# Editing a minibinder against a nuclease A inhibitor-like protein from Cytophagales

Target sequence: MATDEQENLLKTLDRASDGLMFMSESDYPFESFYWDFKEELTANKVLTLANEAPDAIVKELKLDAFLKNSVAEESWYDAKETKVARQFQRLVETLKRNLQELRVFRVGGAEADVYIVGKAEFGGYAGLVTHVVQT

Starting binder: SRPLRAILQMLLQIRRTFKQFMERIQEERAAAVAAAGREEPNEEEEAEDRALDQMENKVTNFLNYLIRKVKEAIEALQ

This is the structural model for those sequences.
Amino acid sequence: MATDEQENLLKTLDRASDGLMFMSESDYPFESFYWDFKEELTANKVLTLANEAPDAIVKELKLDAFLKNSVAEESWYDAKETKVARQFQRLVETLKRNLQELRVFRVGGAEADVYIVGKAEFGGYAGLVTHVVQT
Amino acid sequence: SRPLRAILQMLLQIRRTFKQFMERIQEERAAAVAAAGREEPNEEEEAEDRALDQMENKVTNFLNYLIRKVKEAIEALQ
Repeated sequence: MATDEQENLLKTLDRASDGLMFMSESDYPFESFYWDFKEELTANKVLTLANEAPDAIVKELKLDAFLKNSVAEESWYDAKETKVARQFQRLVETLKRNLQELRVFRVGGAEADVYIVGKAEFGGYAGLVTHVVQT
Repeated sequence: SRPLRAILQMLLQIRRTFKQFMERIQEERAAAVAAAGREEPNEEEEAEDRALDQMENKVTNFLNYLIRKVKEAIEALQ
């Protein structure tokens, strides 16, 4: 059962990520999520909360490293590319403004789900997940 | 179209090969630091690492830009 605070947070994250695709070998959108969990996250707990395979490999990443190429503005970008990069920059700001202690978990192997997750002020964890393919 | 998809596959392979090449360079440079008996790079090596990282980022951003443009062209034809 969702609260108003939970719904408002997820709507905020959905709006910030709307239309963005994370580029790997294939492009995937972001989807918001909420975990009603009050304890400290561990790799094993991420697997359970995300309903991932219990033996999946979990790697923790730095948010800045994960989105390094997404937020970059290069001189050869046209207006569309610059607009997307700036939307990614605003997404990072939105994540930091609305969530505490942001962490990034990559779950899987060559194909993986990547969870950007932080603590919500009203309790629990929330964030965005995308899918990546790397060979 | 078939030619655009072939270009897309070539760009993806170039990006994979470039990433592997940069990884090997970074491994060789780390090995050189360790062979010198040090746990961390010196000031000159750090400056070189920053320059390599900047170049890697720019090349990666350019390849990603080209890949996005080819994908957009393919989508526009569907």

All structures and effects here come from prediction and comparison of modelled interfaces, not from measurement.

## Lysine 58 to glutamate, tyrosine 65 to phenylalanine, isoleucine 67 to arginine, glutamate 72 to serine

How do these edits to the binder's second helix affect the starting template?

Result: Computed binding is essentially unchanged, and the template stays. Binder positions 58 and 72 lose salt bridges to target Glu74 and Lys80, and Phe65 loses target Tyr77. New hydrogen bonds may compensate, including those from Arg67 to the target backbone at Ser24 and Glu25.

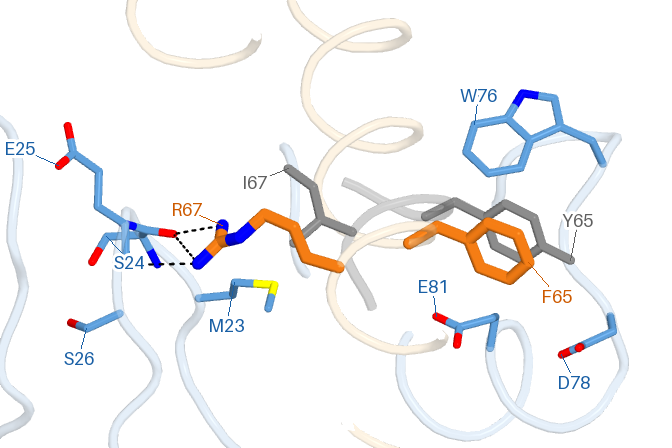
Tyrosine 65 to phenylalanine and isoleucine 67 to arginine near target Met23, Glu25 and Trp76, with old side chains gray, new ones orange and target residues blue. These views use one predicted model apiece and draw its polar contacts as dashes; the text counts only contacts that most of the models share.

## Threonine 60 to tyrosine, asparagine 61 to tyrosine, isoleucine 67 to valine

What happens with two more rings on helix 2?

Result: Computed binding goes down sharply, and the mutant cannot be placed reliably. Binder Asn61 hydrogen-bonds to target Asn69 and Glu74 in the template, a site tyrosines may crowd.

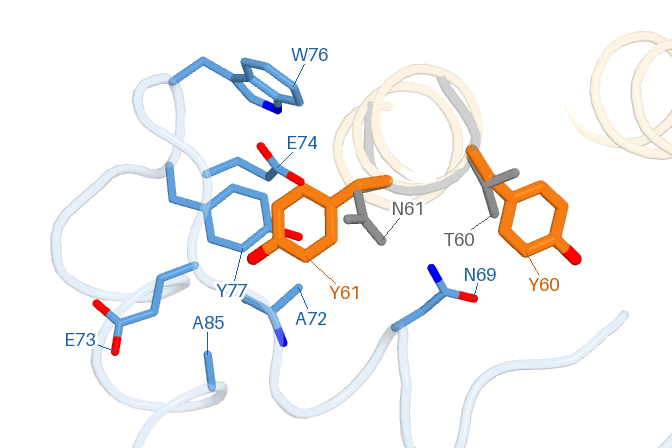
Threonine 60 and asparagine 61 to tyrosine, laid onto the template's pose near target Asn69 and Glu74.

## Arginine 16 to alanine, asparagine 57 to phenylalanine, asparagine 61 to glycine, arginine 68 to phenylalanine

How does the binder fare without these polar side chains?

Result: The calculation strongly disfavors it, and its placement is uncertain. The edits remove groups that bond to target Glu25, Lys68, Asn69, Glu74 and Glu81, so no single loss can be blamed.

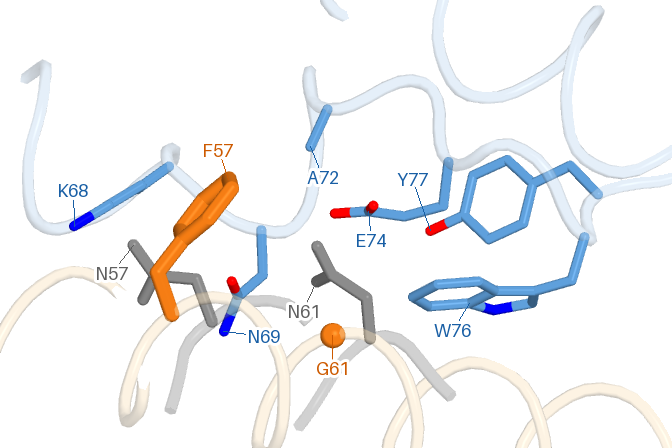
Asparagine 57 to phenylalanine and asparagine 61 to glycine near target Lys68, Asn69 and Glu74.

## Lysine 19 to methionine, asparagine 61 to aspartate, arginine 68 to lysine, lysine 71 to leucine

What follows from making both helices less positive?

Result: The mutant scores far below the template, with no dependable binding geometry. Binder Leu71 cannot replace lysine's salt bridge to target Asp27, and Asp61 may repel target Glu74.

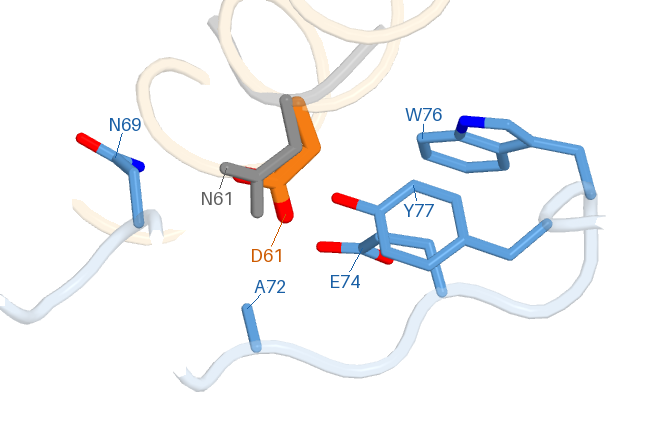
Asparagine 61 to aspartate, laid onto the template's pose near target Asn69 and Glu74.

## Leucine 12 to glutamate, arginine 16 to valine, lysine 58 to isoleucine

What do these edits do opposite the target's acidic loops?

Result: They are predicted to be damaging. Binder Val16 and Ile58 still touch target Glu25 and Trp76 respectively, but the salt bridges to target Glu25 and Glu74 vanish. Nonpolar contact seems a poor substitute.

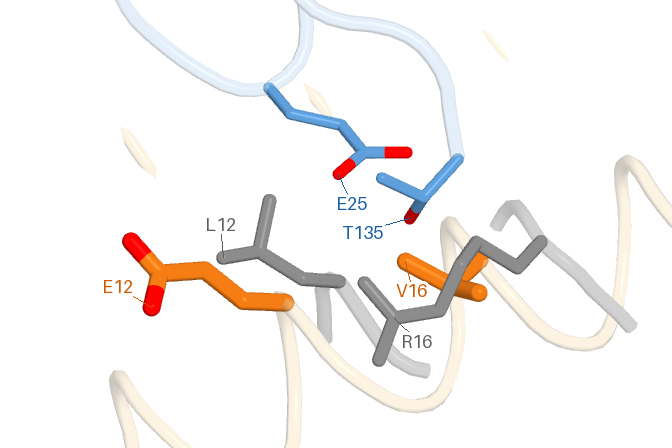
Leucine 12 to glutamate and arginine 16 to valine near target Glu25 and Thr135.

## Arginine 16 to lysine, asparagine 57 to histidine, lysine 69 to histidine

How do these polar replacements compare?

Result: Computed binding falls steeply, leaving no trustworthy pose. Binder Lys69 pairs with target Asp78 and Glu81 in the template; histidine, shorter and mostly neutral, probably cannot.

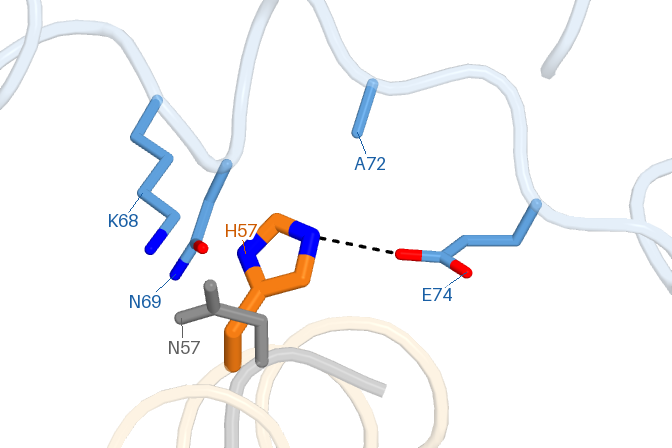
Asparagine 57 to histidine near target Lys68 and Asn69.

## Aspartate 53 to threonine, phenylalanine 62 to isoleucine, lysine 69 to histidine

What is the effect of this helix 2 combination?

Result: It is heavily disfavored, and the docking is unreliable. Besides Lys69, the binder gives up the charge that meets target Lys68 and a ring that rests against target Trp76.

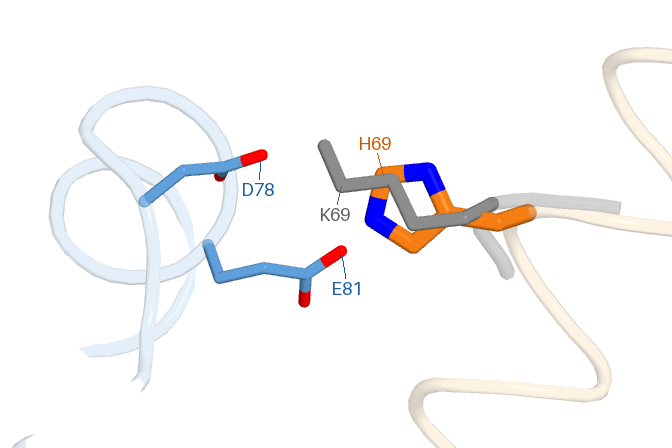
Lysine 69 to histidine near target Asp78 and Glu81.

## Glutamine 20 to arginine, glutamate 23 to aspartate, asparagine 57 to valine, threonine 60 to valine

Where does editing a pair on each helix lead?

Result: Computed binding goes up, and this mutant becomes the template. On helix 1, positions previously without stable contacts now form hydrogen bonds: Arg20 to the backbone of target Thr135, and Asp23 to target Gln134. Binder Val57 gives up a hydrogen bond to target Lys68 but nestles against it and Asn69, bonding to the latter through its backbone. The credit cannot be divided among the edits.

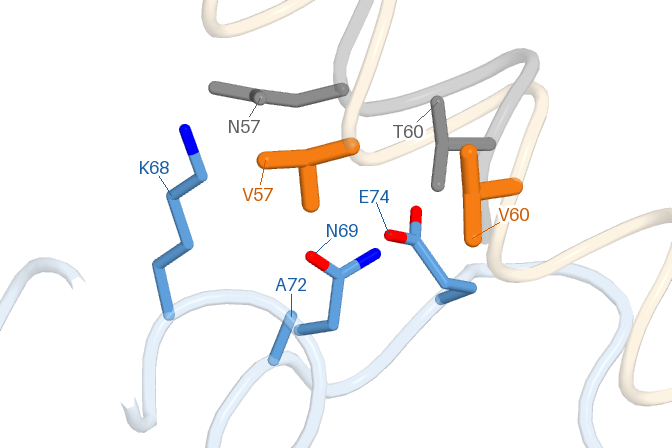
Asparagine 57 and threonine 60 to valine near target Lys68 and Asn69.

## Lysine 19 to isoleucine, glutamate 43 to proline, glutamate 72 to lysine

How does the template respond to these scattered edits?

Result: The mutant scores above the template and replaces it. The contacts do not explain why: binder Ile19 only grazes target Gln134, Pro43 makes no lasting contact, and position 72 trades a salt bridge with target Lys80 for a like-charge approach. Binder Ile67 does regain target Met23.

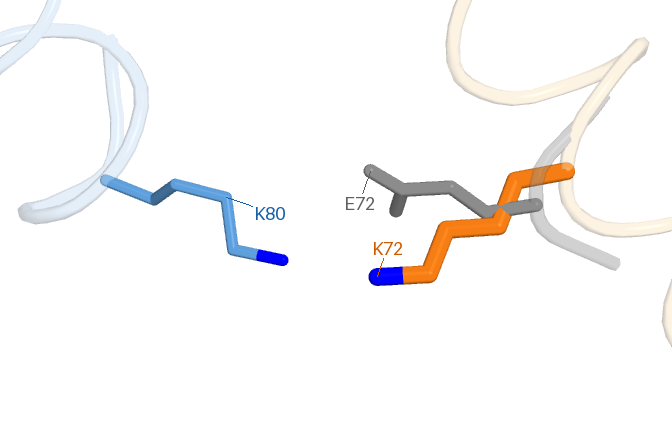
Glutamate 72 to lysine near target Lys80.

## Proline 3 to methionine, isoleucine 19 to leucine, arginine 20 to lysine, valine 57 to leucine

What comes of these mostly conservative swaps?

Result: The calculation disfavors them. Binder Lys20 loses arginine's hydrogen bond to target Thr135. Leu57 keeps the packing, but binder positions 57 and 61 lose backbone-mediated bonds with target Asn69, and Asp53 loses its salt bridge to target Lys68.

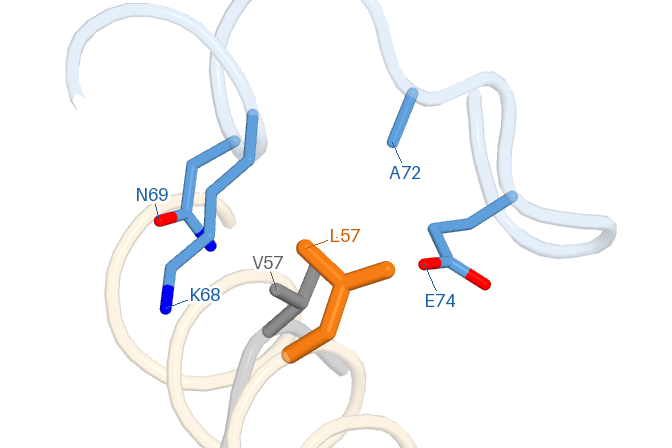
Valine 57 to leucine near target Lys68 and Asn69.

## Aspartate 53 to asparagine, glutamate 56 to lysine, asparagine 61 to glutamate, phenylalanine 62 to alanine

What does rearranging charge along helix 2 do?

Result: It is predicted to be severely damaging, with no credible pose. Binder Lys56 and Glu61 would face like charges at target Lys68 and Glu74, while alanine removes the ring beside target Trp76.

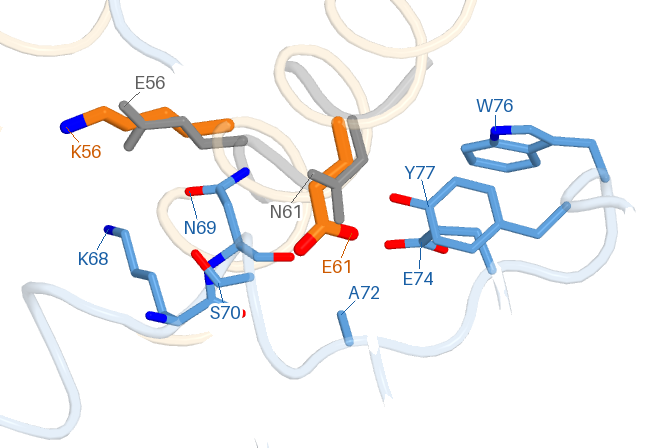
Glutamate 56 to lysine and asparagine 61 to glutamate, laid onto the template's pose near target Lys68 and Glu74.

## Arginine 15 to leucine, glutamate 56 to aspartate, arginine 68 to lysine

How does shortening these side chains play out?

Result: Computed binding drops a long way. Binder Leu15 loses the hydrogen bond to the backbone of target Ser24. Lys68 of the binder still pairs with target Glu81 but no longer lies against target Met23, suggesting that arginine supplies more than charge.

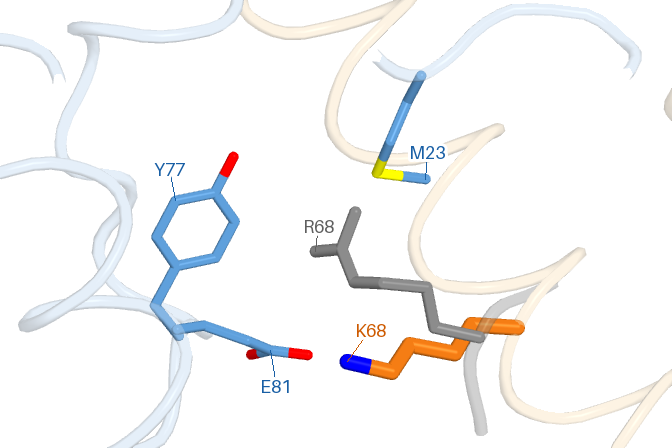
Arginine 68 to lysine near target Met23 and Glu81.

## Aspartate 53 to leucine, asparagine 61 to aspartate, lysine 72 to aspartate

What happens when these helix 2 charges change?

Result: The mutant scores below the template, although binder Asp72 forms a salt bridge with target Lys80. Leu53 loses the one to target Lys68, and Asp61 puts negative charge beside target Glu74, where asparagine can donate a hydrogen bond.

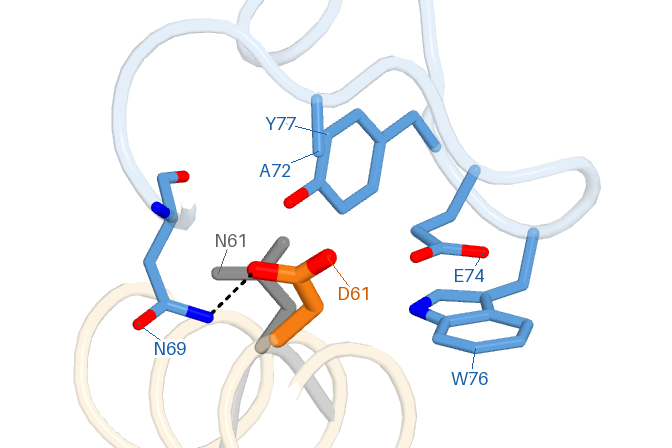
Asparagine 61 to aspartate near target Asn69 and Glu74.

## Arginine 16 to serine, threonine 17 to aspartate, aspartate 53 to glutamate, glutamine 54 to lysine

How do these neighboring pairs fare?

Result: Computed binding goes down. Binder Glu53 preserves the salt bridge to target Lys68, but Ser16 appears too short to maintain arginine's bonds to target Glu25 and Thr135.

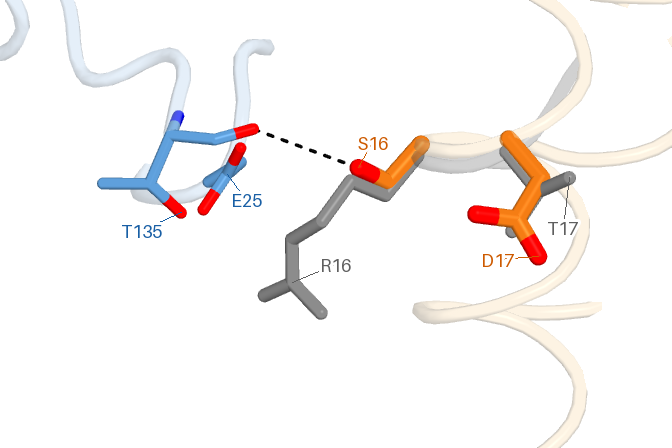
Arginine 16 to serine and threonine 17 to aspartate near target Glu25 and Thr135.

## Arginine 20 to glutamine, valine 57 to proline, lysine 69 to methionine

What do these uncharged replacements bring?

Result: The mutant scores far below the template. Binder Gln20 only brushes target Thr135, and Met69 forfeits the salt bridges to target Asp78 and Glu81. Pro57 loses target Asn69 and may distort helix 2.

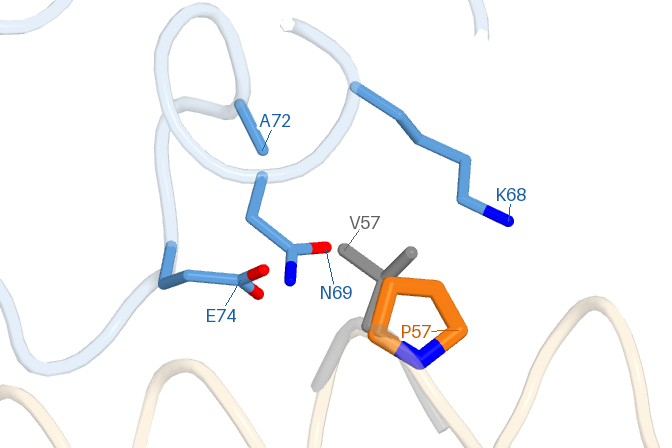
Valine 57 to proline near target Lys68 and Asn69.

## Arginine 20 to lysine, valine 57 to leucine, valine 59 to threonine, leucine 77 to alanine

How do Lys20 and Leu57 behave in different company?

Result: The combination is disfavored, though both keep the template's contacts at their positions. Again binder Asp53 loses target Lys68, and Asn61 loses the backbone of target Asn69. The larger leucine may shift the helix, but no mutant isolates it.

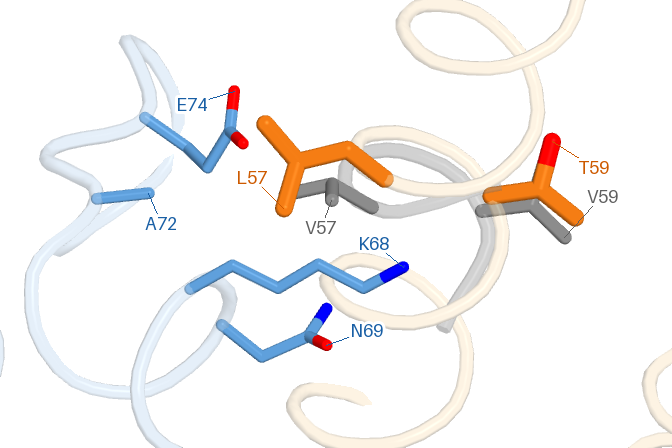
Valine 57 to leucine and valine 59 to threonine near target Lys68 and Asn69.

## What this target wants

The best design scores far above the start and has a confidently predicted interface. It carries Ile19, Arg20, Asp23, Pro43, Val57, Val60 and Lys72.

Final binder: SRPLRAILQMLLQIRRTFIRFMDRIQEERAAAVAAAGREEPNPEEEAEDRALDQMEVKVVNFLNYLIRKVKKAIEALQ

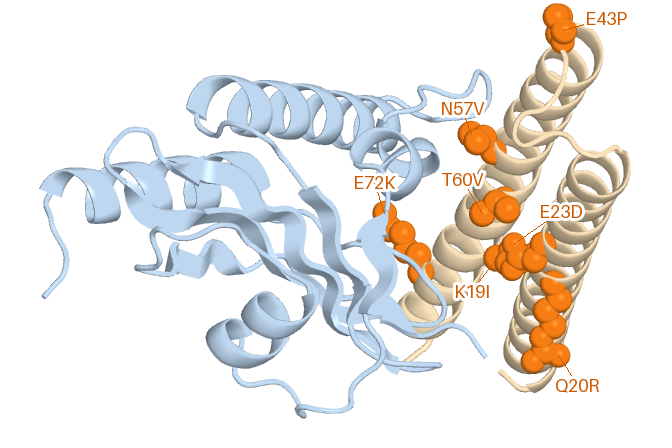
The final complex, with the target pale blue, the binder pale orange and side chains that differ from the start as orange spheres.

Since edits always come in groups, individual preferences are inferences. On binder helix 1, the predictions favor arginines at 15, 16 and 20, reaching target Ser24, Glu25 and Thr135.

On helix 2, they favor an acid at 53 for target Lys68, compact valine at 57, and neutral asparagine at 61 for target Asn69 and Glu74. Aromatic rings at 62 and 65 cover target Trp76. Binder Arg68 serves target Met23 and Glu81, while Lys69 and Lys71 meet target Asp78, Glu81 and Asp27. A salt bridge to target Lys80 appears dispensable.

The predictions disfavor mutants that shorten those arginines, remove Lys69, put proline or larger side chains at 57, or replace Asn61, whether with an acid, a ring or glycine.